Designing a minibinder against a DUF1851 domain-containing protein

This site asks a binder to cover greasy side chains while living with the acids around them. The target, a DUF1851 domain-containing protein, presents I14, P30 and F35 on strands and W51 and L52 on a helix, with D33, D50 and E55 nearby. Burying nonpolar surface is generally favorable, but taking a carboxylate away from water is costly unless it finds a polar partner.

The target sequence is: MAWNGATVDTTAWIEHRRGLDGELLGWMRPEGDAFVVIDLLGRERTEALDWLAAEEFLEELGIGYLADKYELKLETGQWQPVRIIEVSTAVISLKQEDCGDMTAPSVYYRASFPMDERELRPAA

The starting binder, 92 residues long, is: GKENYRGKSLYIIKAENNIYIKATMDGERHLFMIFKEGDKLSLIHFKGSKKIINADNLSKEEVLEILKEYLSKDIYEENKDIVEEFIEELLQ

The binder faces the site with its strands. Each round makes one or two swaps in the best design so far and is compared with that design. All structures and binding outcomes here are computer predictions, with no measurement behind them.

Round 1, K51N, is predicted to diminish binding. Binder K51, on strand 6, lies against target D33 and forms a salt bridge with it. Asparagine is shorter and neutral, so losing that charge pair is a plausible cause, though the variant cannot be placed reliably on the target. Lysine stays.

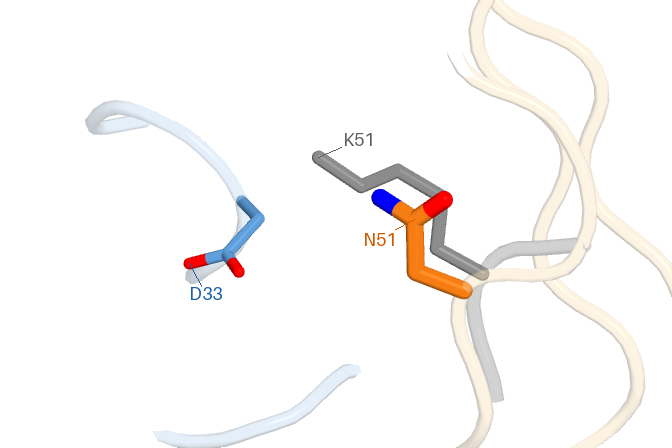
K51N near target D33, with the old side chain in gray, the new one in orange and target residues in blue. Dashes in these pictures mark polar contacts in a single prediction; the text follows the consensus of the predictions, so the two can differ.

In round 2, R29S has a negative predicted effect. On binder strand 4, arginine does two jobs: its stem rests against target W51 and L52, and its charged tip pairs with target E55. Serine is probably too small for either, although the modelled complex is too uncertain to show its contacts. The swap is dropped.

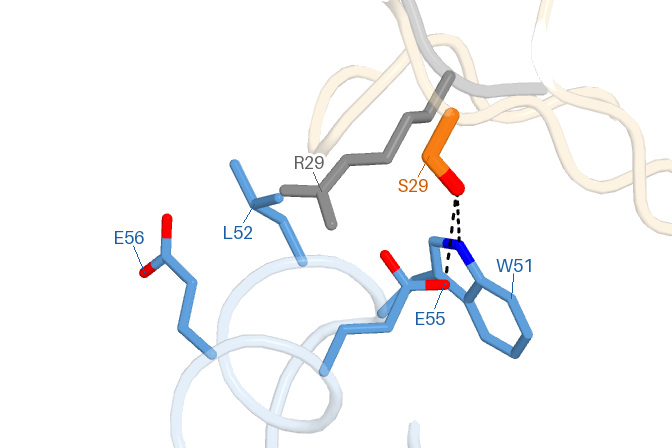
R29S beside target W51, L52, E55 and E56.

Round 3 makes Y11F, and predicted binding is about the same. Removing the hydroxyl on binder strand 2 trades a hydrogen bond to target E15 for simple contact with that residue. The bond seems dispensable, but with no gain, tyrosine remains.

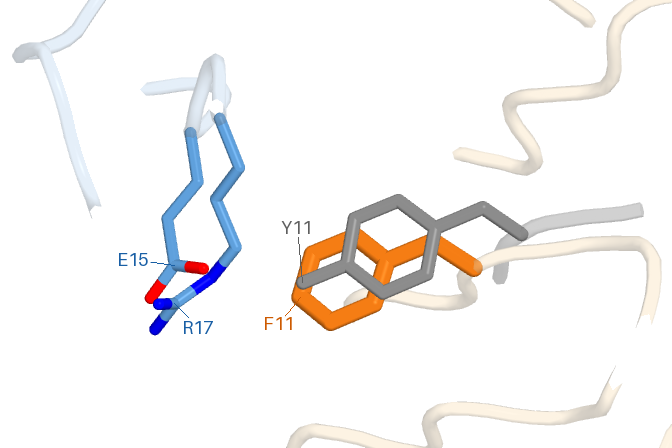
Y11F with target E15 and R17.

Round 4 tries R29N, which is predicted to diminish binding. Again no trustworthy arrangement emerges. Like serine, asparagine is short and polar, and it presumably replaces neither arginine's cover of target W51 and L52 nor its bridge to E55. Arginine is kept.

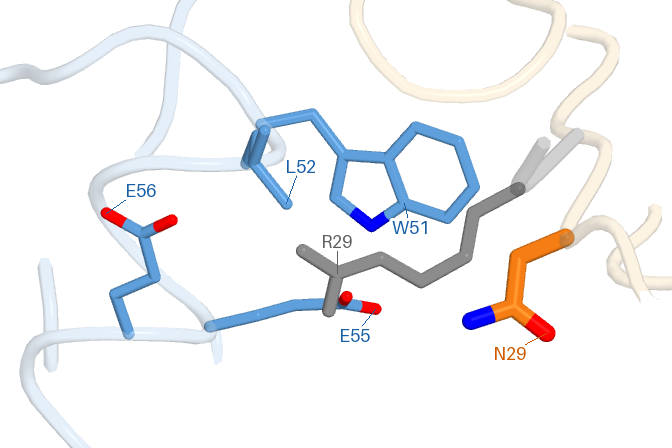
R29N beside target W51, L52, E55 and E56.

I21V, in round 5, has a neutral predicted effect. Neither side chain at this strand 3 position keeps contact with the target. Elsewhere, binder K2 loses its hydrogen bonds to the backbone of target T10 and W13, and binder A15 leaves target T11, at no apparent cost. The swap is not adopted.

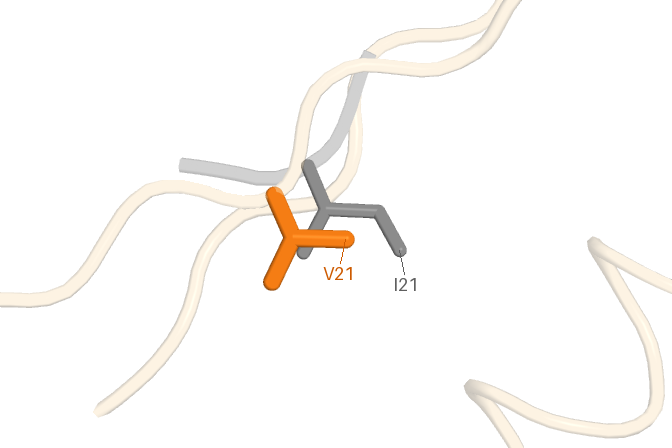
I21V, with no target residue near enough to draw.

Round 6 combines A15V and K50E, and the pair is predicted to boost binding. On binder strand 2, alanine meets target T11, whereas the larger valine meets A12. Position 50, on strand 6, has no lasting target contact in either form. Other contacts shift too: binder Y20, K22 and M33 gain target F35, W51 and D33 respectively, while Y20 leaves target A12 and hydrogen bonds to target T10 and E15 go. Better coverage of the aromatic rings may explain the gain, but neither swap can be credited alone. Both carry forward.

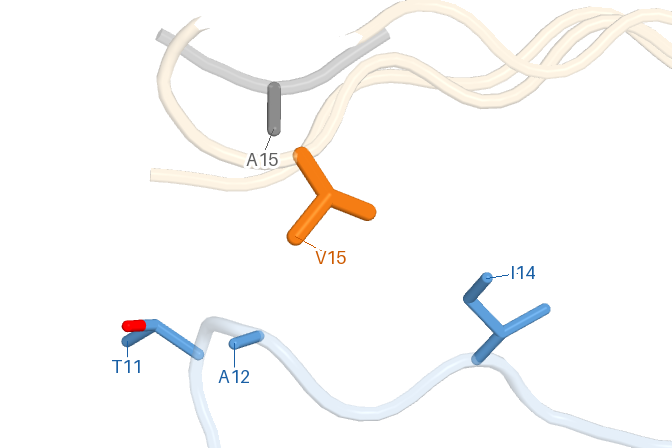
A15V near target T11, A12 and I14, with the old binder laid onto the new pose.

With S49E in round 7, predicted binding holds level. This binder loop serine only grazes target D50 and L52, and glutamate brings a negative charge near target E56. Any repulsion seems mild, perhaps because water screens it. Serine stays.

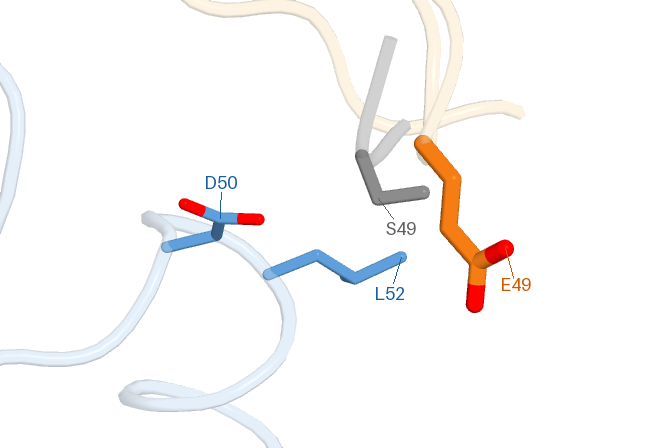
S49E with target D50 and L52.

Round 8, M33F, also makes little predicted difference. Methionine on binder strand 4 touches target D33 and F35, while the stiffer phenylalanine touches only D33. An added ring evidently need not find an aromatic partner, and methionine is retained.

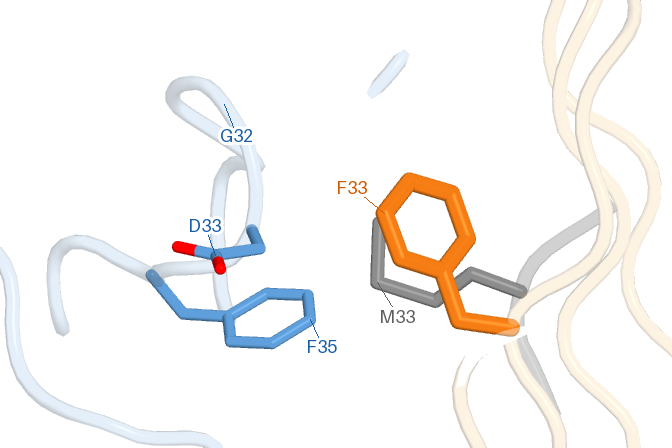
M33F with target G32, D33 and F35.

Round 9 pairs Y20E with K22E, and the predicted effect is strongly negative. On binder strand 3, Y20 covers target I14, P30 and F35, while K22 lies against target W51 and pairs with E55. The variant has no dependable docked structure. Still, the swaps would put one carboxylate on a nonpolar patch and another beside an acid, both likely penalties. Their shares cannot be separated, and both are discarded.

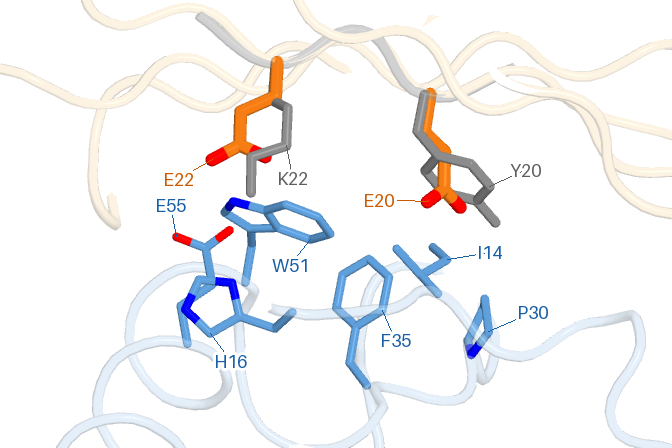
Y20E and K22E with target I14, H16, P30, F35, W51 and E55, the variant laid onto the earlier design's pose.

K14L, in round 10, is predicted to boost binding. Neither lysine nor leucine at this strand 2 position holds a contact with the target, so the contacts do not explain the gain. An effect on the binder's own sheet is possible but unshown. Leucine joins the best design so far.

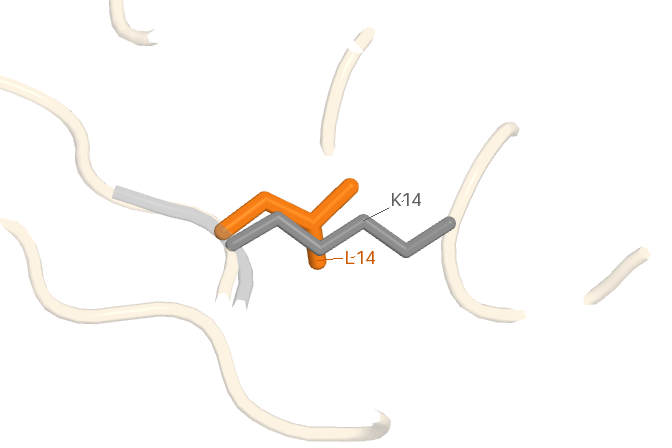
K14L, with no target residue within drawing range.

Round 11 makes V15K and R29H, leaving predicted binding essentially unchanged. Binder K15 keeps valine's contact with target A12 and adds hydrogen bonds to the backbone of T11 and W13. Binder H29 still touches target L52 but lacks the salt bridges that arginine now makes to E55 and E59. Gains and losses may cancel, or both may be small. Neither swap is kept.

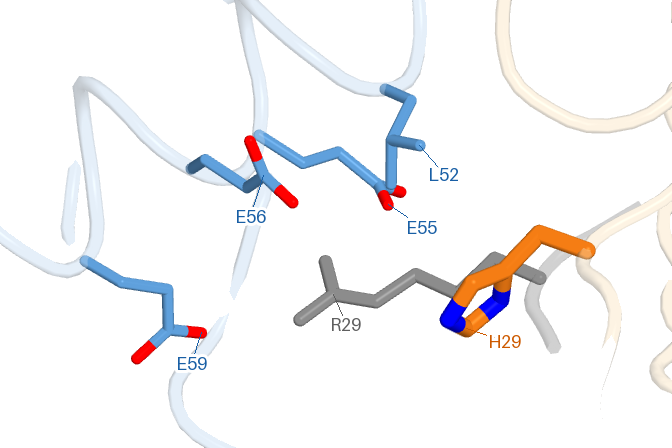
R29H beside target L52, E55, E56 and E59.

For M25E with L31A, in round 12, the predicted effect is negative. Binder position 25, on strand 3, stays clear of the target. On strand 4, L31 spans target F35 and W51, whereas alanine reaches only W51. Thinner nonpolar cover is a reasonable explanation, though the new glutamate may also matter. Both are dropped.

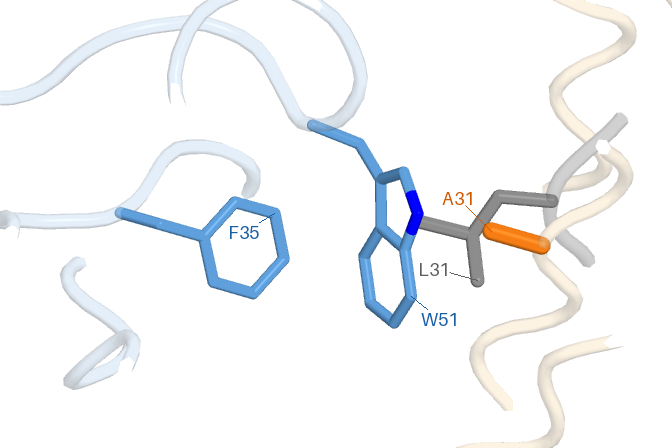
L31A with target F35 and W51.

Round 13, H45Y, brings no real change in predicted binding. Neither ring at this strand 5 position engages the target consistently, which fits the outcome. Histidine remains.

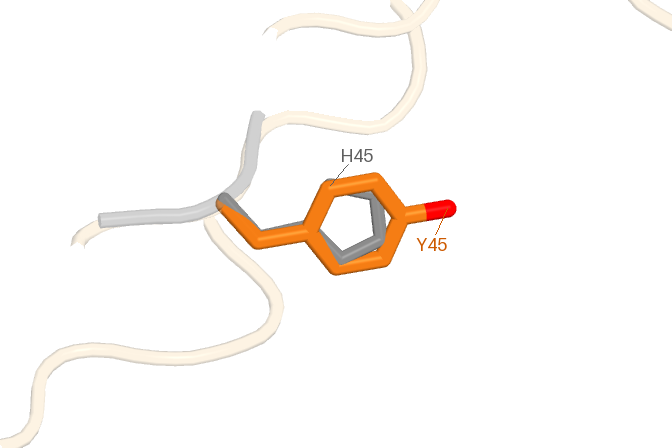
H45Y, with no target residue close enough to show.

In round 14, F46Y and D56E together have a neutral predicted effect. Binder F46, on strand 5, lay against target F35 and W51 at the start but now only brushes D33, as does tyrosine. Binder loop position 56 forms no regular target contact with either acid. These conservative swaps are left behind.

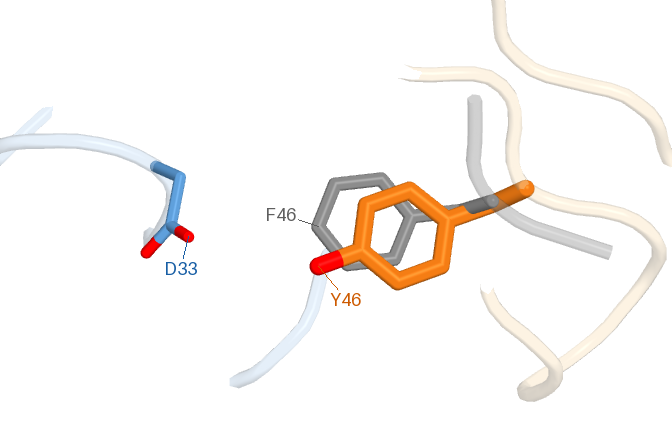
F46Y near target D33.

Round 15 tries K22F, and predicted binding stays about level. Phenylalanine gives up lysine's salt bridge to target E55, keeps W51 and adds I14. Binder F46 also reaches target W51, while binder R29 loses its bridge to E59. Nonpolar contact seems able to stand in for charge pairing here, but lysine is retained.

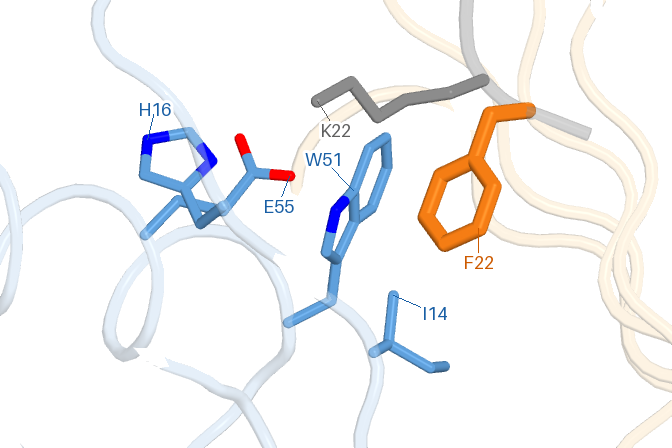
K22F with target I14, H16, W51 and E55.

Y20V, in round 16, is predicted to diminish binding sharply. Tyrosine reaches target I14, P30 and F35, but valine reaches only I14. New contacts from binder N4, Y11 and I13 to target E15 do not make up the loss. Since valine adds no charge and still fares so poorly, the position probably needs the breadth of a large side chain. Tyrosine stays.

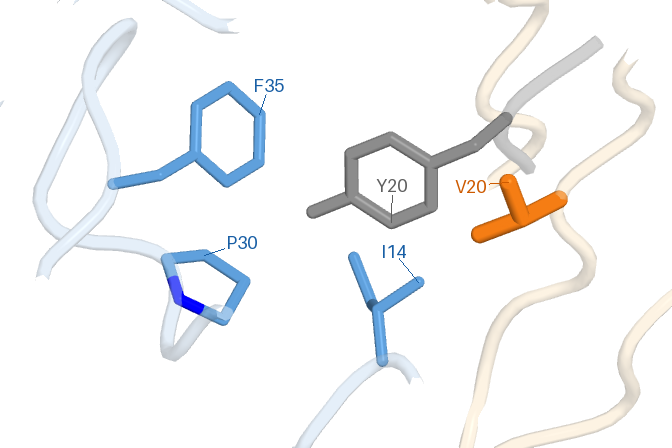
Y20V with target I14, P30 and F35.

Round 17 makes R29M, with a positive predicted effect. Methionine forfeits the salt bridges to target E55 and E59 but contacts both W51 and L52, where arginine in the best design so far touches only L52. Binder Y20 also gains target W51, and binder K2 bonds to the backbone of target W13, though binder L31 loses target F35. Taken with the short serine and asparagine and the tolerated histidine, each tried in an earlier background, this suggests that enough bulk to cover the helix matters more than charge. Methionine carries forward.

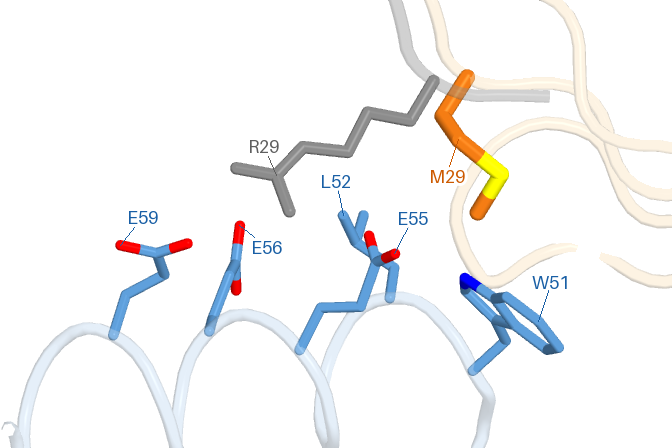
R29M beside target W51, L52, E55, E56 and E59.

Round 18 combines K2G and F46L, which together are predicted to diminish binding. On binder strand 1, K2 rests against target W13 and hydrogen-bonds to its backbone, while glycine only skims T11. Leucine at binder position 46 loses even the light touch on target D33, and binder E16 comes near another acid, target D9. Lost contact or a more flexible strand could contribute, but the swaps are not tested separately. Neither is kept.

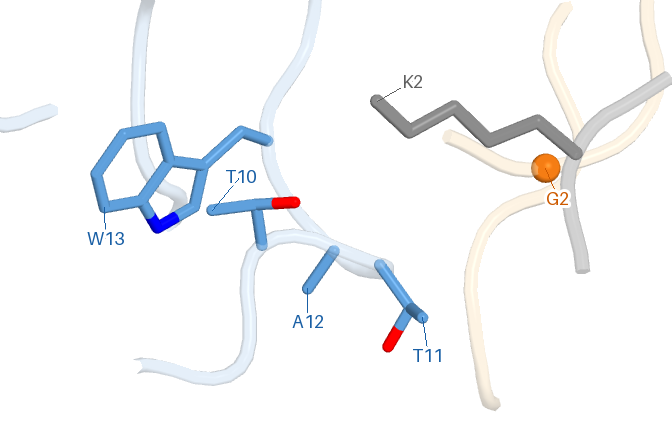
K2G with target T10, T11, A12 and W13.

The best design overall is that of round 17, carrying K14L, A15V, R29M and K50E. It is predicted to bind far better than the start, with a confidently modelled interface.

Its sequence is: GKENYRGKSLYIILVENNIYIKATMDGEMHLFMIFKEGDKLSLIHFKGSEKIINADNLSKEEVLEILKEYLSKDIYEENKDIVEEFIEELLQ

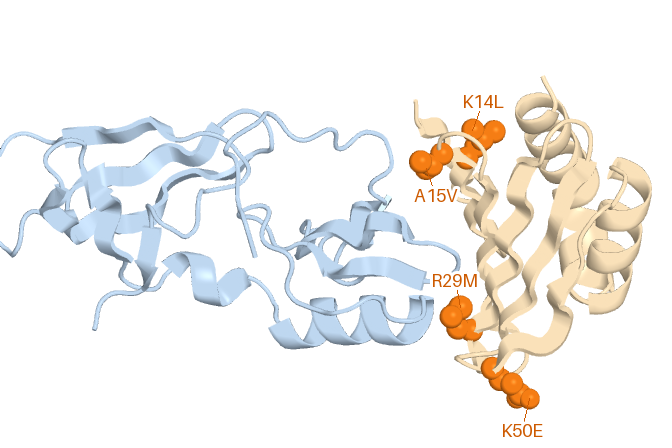
The whole final complex, with the target in pale blue, the binder in pale orange and side chains that differ from the start as orange spheres.

The predictions favor broad nonpolar cover of target I14, F35, W51 and L52. On the binder, that means a large ring at position 20 and a long nonpolar side chain at 29, probably supported by leucine at 31. Position 22 accepts lysine or phenylalanine against target W51, and position 33 accepts methionine or phenylalanine. Among charge pairs, the best supported is binder K51 with target D33, whereas the bridges to target E55 look individually replaceable.

The predictions also favor leucine at binder position 14, for unexplained reasons, and V15 with E50 as a pair. They argue against shrinking position 20, short polar residues at 29, asparagine at 51, and acids at 20 and 22 together. Trimming binder L31, K2 or F46 deserves caution, although those losses appear only in paired swaps.